# Antibody Fv replacements against the Arf-GAP domain of UBA domain-containing protein 3

Target, the Arf-GAP domain of *Schizosaccharomyces pombe* UBA domain-containing protein 3: ETAIRELVQSVSGNNLCADCSTRGVQWASWNLGIFLCLRCATIHRKLGTHVSKVKSISLDEWSNDQIEKMKHWGNINANRYWNPNPLSHPLPTNALSDEHVMEKYIRDKYERKLFLDENHSTN

Starting antibody Fv: VH: QVQLVQSGAEVKKPGASVKVSCKASGYTFTDYIINWMRQAPGQGLEWMGWIDPELGKLTYADKFQGRVTFTLDTSISTAYMELSRLRSDDTAVYYCARDLDPEIPNIPAYWGQGTLVTVSS VL: DVVMTQSPLSLPVTLGQPASISCRSSQSLLVFEKLNLLHWYLQKPGQSPQLLIYLASKRASGVPDRFSGSGSGTDFTLKISRVEAEDVGVYYCMQNLHHPPTFGQGTKLEIK

Modelled complex:
């Protein structure tokens, strides 16, 4: 908990949502190693635990393995893997106001893996 | 102490535009989202959207999309809301409000005093 | 849009007596089986709204402990254990889980 909160505050990129870049990152997907805002976290929950395992930074207990996963990734490193060419796959301008647009974007990114570079097979 | 001070009342004709200012003090302006709401006379509250002064990101309620514009002047800790093509049913008190906590966004907690905008022929 | 329905719309109360206001949401406000994105505001006569309760049950800073919130999912309640003269005004519930955030129509509390 304290270790996870420190990662948000001290590591570049972790204080903005990995998917929509808004502030207020109180959730995380610990298997993906990313920090999320509430809205994107609720969408990740819809993807199912086979894709994204969501928990609260402050309300849930964290195992050492989960903390180490978050230290290994973080938002910048995770996005280098999941969206290596962000100019090719920008967040749509209406994603913050249209839940269906945001959900499609997140599903395309992590469930359908449409943003991966063909050179990312080793990650 | 957190304080949001809004510009004064305005009277406008249909078809005109209005720009309401919201000057913040008592906190770091760029750390918190600003919400805009309105309240027609004798009516309830209606959310219009929010703007993030640090990131410049914003969202408008669909009802106002295309007619409302949020802007900022961070050098004077001021947010602006402009509503165009005014109609008589836009007559309302307009409020700006700072979020409660940057870690729990979109809970308006500290409200300006309100700006009455009257639209009449 | 999520519809927030309050009852009663008018609530006359005798000083010192309890009051209870209901808010019902057209969609669930519960996320992660424990967090309800429902908030309560009081607008006193001639004033701006003030936050009373956030996340269904947490009192905002400076709010007296005679105010309490409860409920989950779609049904929420604001209670005032003993109404004081300063509690007069219009109470609104508000949700911010579903876009756009929406308010209830208000409950006017009056001293009879």
């Amino acid at each position: 908990e304290t270790a996870i909160r420190e990662l948000v505050q001290s590591v570049s990129g972790n204080n903005l949502c990995a998917d929509c870049s808004t502030r207020g990152v109180q959730w995380a997907s610990w298997n993906l190693g990313i920090f999320l805002c509430l809205r994107c976290a609720t969408i990740h929950r819809k993807l199912g635990t086979h894709v994204s395992k969501v928990k609260s930074i402050s309300l849930d207990e964290w195992s050492n393995d989960q903390i180490e996963k978050m230290k290994h990734w973080g938002n910048i490193n995770a996005n280098r893997y999941w969206n290596p060419n962000p100019l090719s796959h920008p967040l749509p301008t209406n994603a913050l106001s249209d839940e269906h647009v945001m959900e499609k974007y997140i599903r395309d990114k992590y469930e359908r893996k449409l943003f991966l570079d063909e050179n990312h097979s080793t990650n | 102490q957190v304080q949001l001070v809004q510009s004064g009342a305005e009277v406008k004709k249909p078809g005109a535009s209005v720009k309401v200012s919201c000057k913040a003090s008592g906190y770091t302006f760029t750390d918190y989202i600003i919400n805009w709401m309105r309240q027609a006379p004798g009516q309830g509250l209606e959310w219009m959207g929010w703007i993030d002064p640090e990131l410049g990101k914003l969202t408008y309620a669909d009802k106002f999309q295309g007619r409302v514009t949020f802007t900022l002047d961070t050098s004077i800790s001021t947010a602006y809301m402009e509503l165009s093509r005014l109609r008589s049913d836009d007559t309302a008190v307009y409020y700006c409000a700072r979020d409660l906590d940057p870690e729990i966004p979109n809970i308006p907690a500290y409200w300006g005093q309100g700006t009455l905008v009257t639209v009449s022929s | 849009d999520v519809v927030m329905t309050q009852s009663p719309l008018s609530l006359p109360v005798t000083l010192g007596q309890p009051a209870s206001i209901s808010c019902r949401s057209s969609q669930s406000l519960l996320v992660f089986e424990k967090l309800n994105l429902l908030h309560w505001y009081l607008q006193k006569p001639g004033q701006s709204p003030q936050l009373l309760i956030y996340l269904a049950s947490k009192r905002a800073s400076g709010v007296p402990d005679r105010f309490s919130g409860s409920g989950s999912g779609t049904d929420f309640t604001l209670k005032i254990s003993r109404v004081e003269a300063e509690d007069v005004g219009v109470y609104y519930c508000m949700q911010n889980l579903h876009h756009p955030p929406t308010f209830g129509q208000g409950t006017k509390l009056e001293i009879k």

In the starting complex, heavy-chain loops surround target Arg23, which forms salt bridges with heavy-chain Asp52 and Glu54. Light-chain CDR-L1 covers target Trp27 and a helical surface bearing Leu38, Thr42 and Arg45. Numbering is sequential along each chain.

All structures and binding effects are computed estimates, untested by experiment. Each mutant is built on and compared with the current lead, initially the starting Fv.

## 1. Heavy-chain Asp52Tyr/light-chain Phe32Met

Heavy-chain Asp52Tyr/light-chain Phe32Met is predicted to destabilize the complex severely. The aspartate pairs with target Arg23, while the phenylalanine lies against target Trp27, Leu38, Ala41, Thr42, Arg45 and Val54. The mutant cannot be placed reliably, so loss of the charge, the ring's packing or both is only an inferred cause.

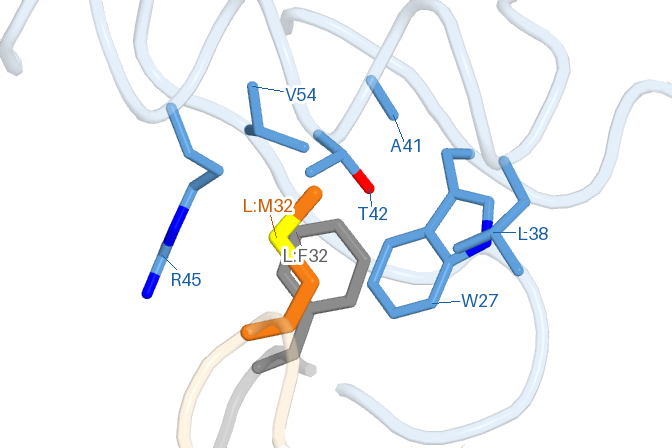
Light-chain Phe32Met, with the old side chain gray, the new one orange, and target residues including Trp27, Leu38 and Arg45 blue. In every panel, a dashed line is a polar contact in that particular model; some don't hold up in repeat predictions, and the text doesn't count them.

## 2. Light-chain Val31Ser/Lys34Ala

The light-chain Val31Ser/Lys34Ala mutant is expected to be a much weaker binder. In the lead, the valine touches target Thr42, and the lysine rests on target Leu59 while pairing with Asp60. The new binding geometry is uncertain, but the smaller side chains plausibly sacrifice packing and charge attraction.

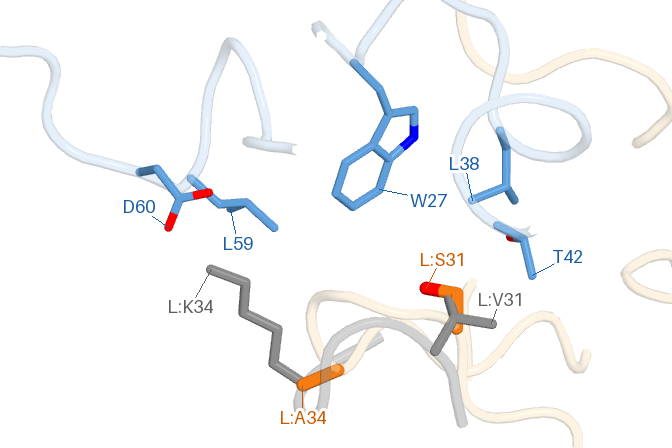
Light-chain Val31Ser/Lys34Ala near target Thr42, Leu59 and Asp60.

## 3. Heavy-chain Ile33Ser/light-chain Leu37Phe

Strong destabilization is predicted for heavy-chain Ile33Ser/light-chain Leu37Phe. The original residues contact target Arg23 and Leu38, respectively, and the mutant yields no dependable arrangement. Serine may leave the arginine unsupported, or phenylalanine may crowd the helix.

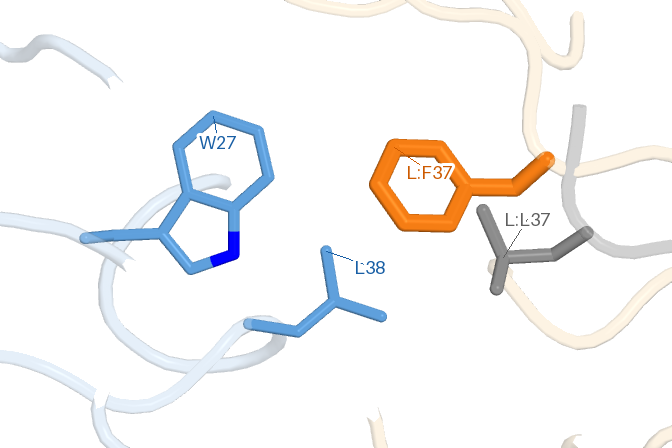
Light-chain Leu37Phe beside target Trp27 and Leu38.

## 4. Heavy-chain Asn106Gly/light-chain Leu35Met

Heavy-chain Asn106Gly/light-chain Leu35Met leaves predicted binding about the same and is not retained. Heavy-chain position 106 has no persistent target contact before or after. Light-chain position 35 trades target Trp27 for Leu59, and heavy-chain Pro102 gains a backbone hydrogen bond to target Gly24. Contacts appear to be redistributed without net benefit.

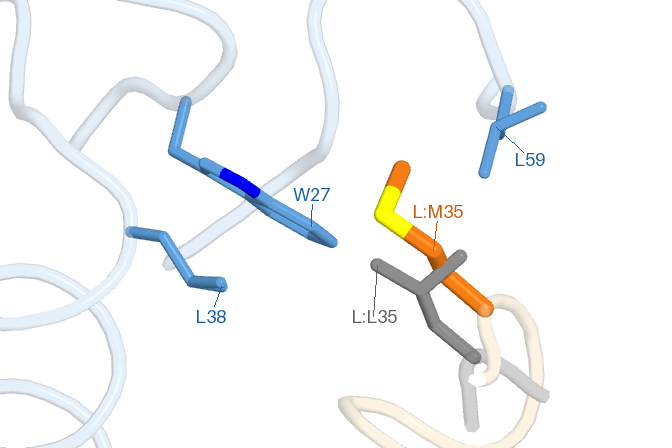
Light-chain Leu35Met among target Trp27, Leu38 and Leu59.

## 5. Heavy-chain Ile33Glu/Lys57Leu

With heavy-chain Ile33Glu/Lys57Leu, expected stability is essentially unchanged, and the lead stands. Despite its complementary charge, glutamate only grazes target Arg23, against which isoleucine packs. Leucine keeps the lysine's contact with target Ser21 and exchanges Leu96 for Thr22. The replacements could each be neutral or could offset one another.

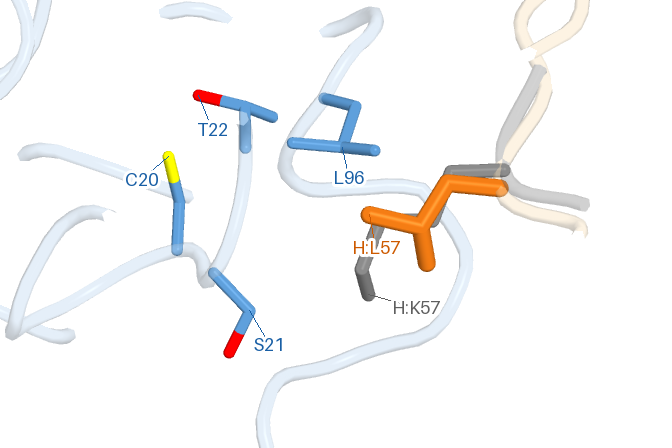
Heavy-chain Lys57Leu with target Ser21, Thr22 and Leu96.

## 6. Heavy-chain Lys57Phe

Heavy-chain Lys57Phe is expected to give a weaker binder. Lysine lies against target Ser21 and Leu96, whereas the phenylalanine mutant has no trustworthy placement. A broad, rigid ring may fit this space less well than an aliphatic chain.

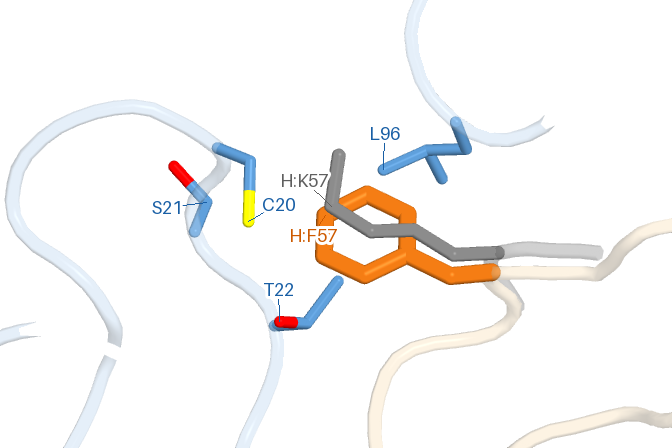
Heavy-chain Lys57Phe near target Ser21, Thr22 and Leu96.

## 7. Heavy-chain Thr30Ile

No appreciable change in binding is predicted for heavy-chain Thr30Ile, which is set aside. Both residues hydrogen-bond to target Arg23 through the backbone, which probably explains why the threonine hydroxyl is dispensable.

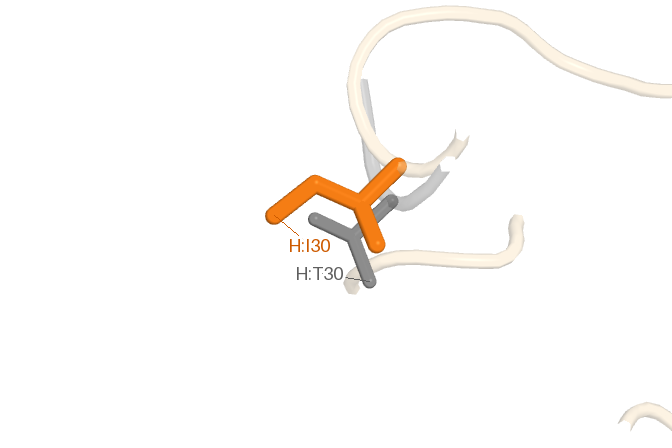
Heavy-chain Thr30Ile, with no target residue close enough to be shown.

## 8. Heavy-chain Pro105Leu/light-chain Ala60Phe

The heavy-chain Pro105Leu/light-chain Ala60Phe mutant is expected to bind about as well as the lead and is not adopted. Neither original residue steadily engages the target. Leucine merely brushes target Thr22 and Arg23, and phenylalanine finds no lasting partner. Elsewhere, light-chain His98 gains a hydrogen bond to target Glu99, but light-chain Lys34 loses its salt bridge to target Asp60.

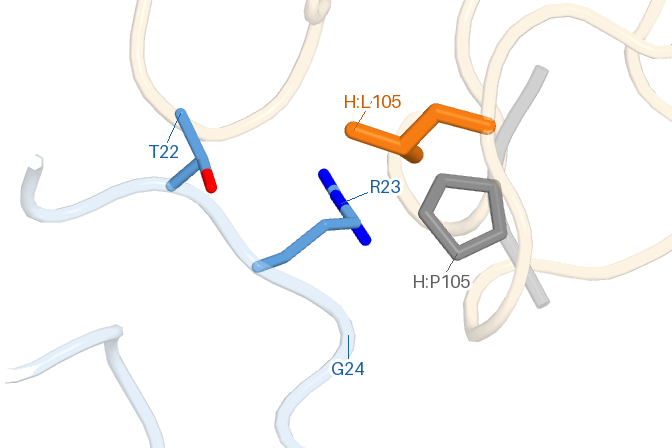
Heavy-chain Pro105Leu alongside target Thr22, Arg23 and Gly24.

## 9. Heavy-chain Lys57Leu/Ile104Phe

Heavy-chain Lys57Leu/Ile104Phe is predicted to stabilize the complex slightly and becomes the current lead. Position 57 shifts from target Ser21 and Leu96 to Thr22. In CDR-H3, phenylalanine reaches target Gln26, whereas isoleucine has no consistent contact. The ring's longer reach may add useful packing, although the two contributions cannot be separated.

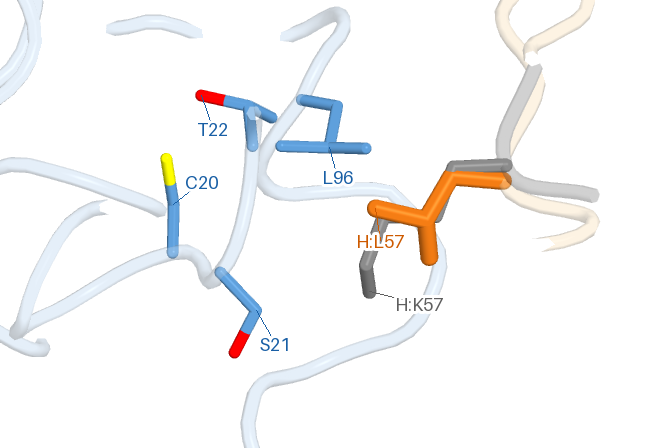
Heavy-chain Lys57Leu beside target Ser21, Thr22 and Leu96.

## 10. Heavy-chain Leu57Val/light-chain Lys34Arg

A weaker binder is expected from heavy-chain Leu57Val/light-chain Lys34Arg. The shorter valine loses target Thr22 and only skims Leu96. Arginine preserves the salt bridge to target Asp60 but gives up lysine's packing on Leu59. The hydrogen bond from heavy-chain Glu103 to target Gln26 also disappears, suggesting that the interface loosens beyond the replaced positions.

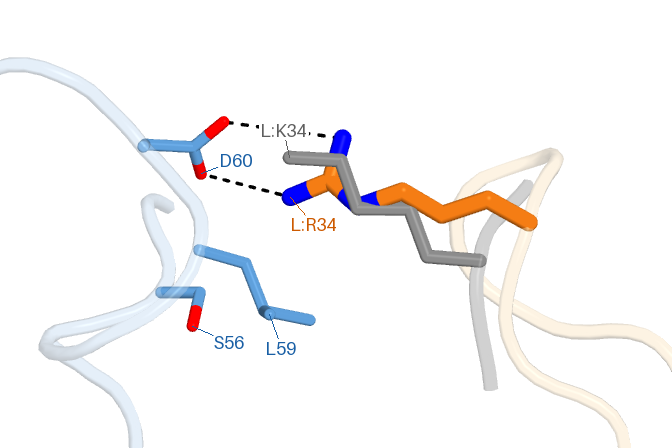
Light-chain Lys34Arg with target Ser56, Leu59 and Asp60.

## 11. Heavy-chain Thr30Gln/Asn106Gly

Heavy-chain Thr30Gln/Asn106Gly is predicted to stabilize the complex, and both replacements join the lead. Direct contacts do not explain this: glutamine keeps the backbone hydrogen bond to target Arg23, and position 106 still lacks a steady partner.

Nearby, heavy-chain Phe104 moves from target Gln26 to Leu38, and heavy-chain Pro105 gains contact with target Arg23. Glycine's flexibility might let CDR-H3 settle its ring on a more hydrophobic surface. However, mutant 4 carries this glycine without that ring and shows no gain, and neither replacement is tested alone.

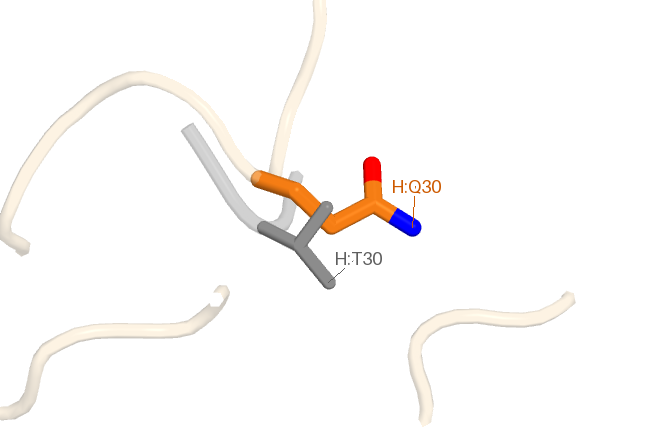
Heavy-chain Thr30Gln, with no target residue within drawing range.

## 12. Light-chain His98Tyr

Light-chain His98Tyr has little effect on predicted stability and is not kept. Histidine and tyrosine both make only marginal contact with target Arg39 and Glu99, consistent with a peripheral position where a larger ring adds little.

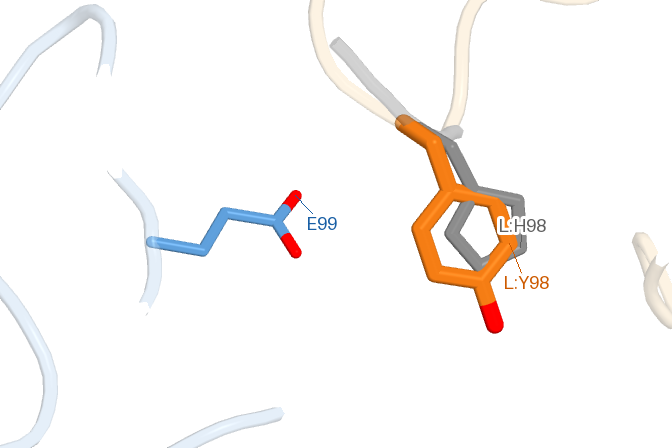
Light-chain His98Tyr near target Glu99.

## 13. Heavy-chain Leu57Lys/Phe104Ile

Heavy-chain Leu57Lys/Phe104Ile, which restores two starting residues, is predicted to destabilize the complex greatly. Position 57 returns from target Thr22 to Ser21, and position 104 loses target Leu38. Heavy-chain Pro105 also releases target Arg23. The penalty exceeds the slight gain in mutant 9, suggesting that the leucine and phenylalanine pair matters more once heavy-chain Gln30 and Gly106 are present.

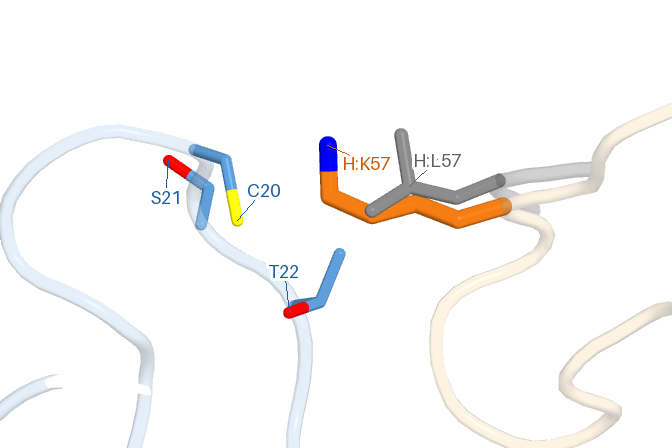
Heavy-chain Leu57Lys next to target Cys20, Ser21 and Thr22.

## 14. Heavy-chain Leu55Thr

The heavy-chain Leu55Thr mutant is expected to be a stronger binder and becomes the current lead. Threonine maintains contact with target Leu16, while nearby heavy-chain Leu57 gains target Leu96. The smaller, more polar side chain may allow CDR-H2 to seat more favorably.

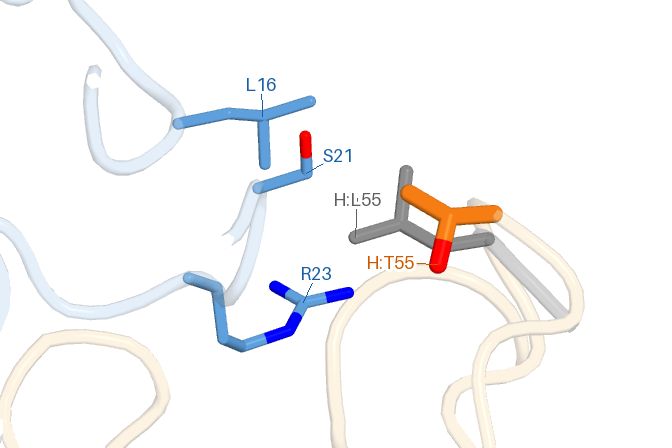
Heavy-chain Leu55Thr with target Leu16, Ser21 and Arg23.

## Final design and target preferences

Mutant 14 is the best design overall, carrying heavy-chain Thr30Gln/Leu55Thr/Lys57Leu/Ile104Phe/Asn106Gly and an unchanged light chain. It is expected to be a much stronger binder than the starting Fv, with moderate confidence in the modeled interface.

Final sequence: VH: QVQLVQSGAEVKKPGASVKVSCKASGYTFQDYIINWMRQAPGQGLEWMGWIDPETGLLTYADKFQGRVTFTLDTSISTAYMELSRLRSDDTAVYYCARDLDPEFPGIPAYWGQGTLVTVSS VL: DVVMTQSPLSLPVTLGQPASISCRSSQSLLVFEKLNLLHWYLQKPGQSPQLLIYLASKRASGVPDRFSGSGSGTDFTLKISRVEAEDVGVYYCMQNLHHPPTFGQGTKLEIK

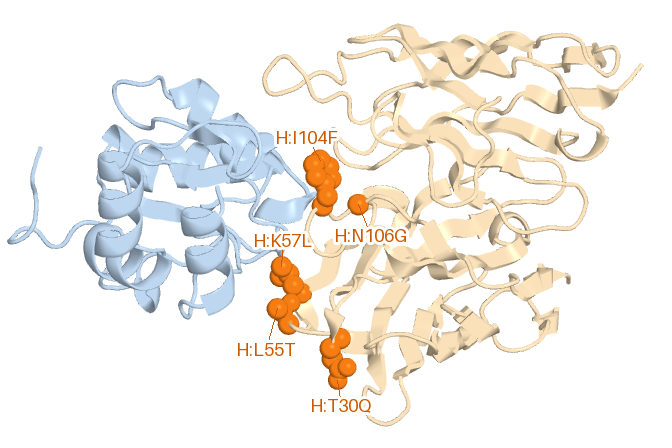
The final complex, with the target pale blue, the binder pale orange and side chains that differ from the start as orange spheres.

The predictions favor enclosing target Arg23 with an acidic heavy-chain Asp52, backbone hydrogen bonds from heavy-chain positions 30 and 31, and nonpolar heavy-chain Ile33 and Pro105. Beside these, they favor a compact heavy-chain Thr55 against target Leu16. Aliphatic heavy-chain Leu57 on target Thr22 and Leu96 and aromatic heavy-chain Phe104 on target Trp27 and Leu38 are favored as a pair, particularly alongside heavy-chain Gln30 and Gly106.

The preferred light chain keeps hydrophobic Val31, Phe32, Leu35 and Leu37 over target Trp27 and the adjacent helix. Acidic light-chain Glu33 pairs with target Arg45, and the long light-chain Lys34 reaches target Leu59.

The predictions argue against phenylalanine at heavy-chain position 57. On the evidence of paired replacements only, they also discourage valine there, serine at heavy-chain position 33, loss of heavy-chain Asp52 or light-chain Phe32, trimming light-chain Val31 and Lys34, and enlarging light-chain Leu37.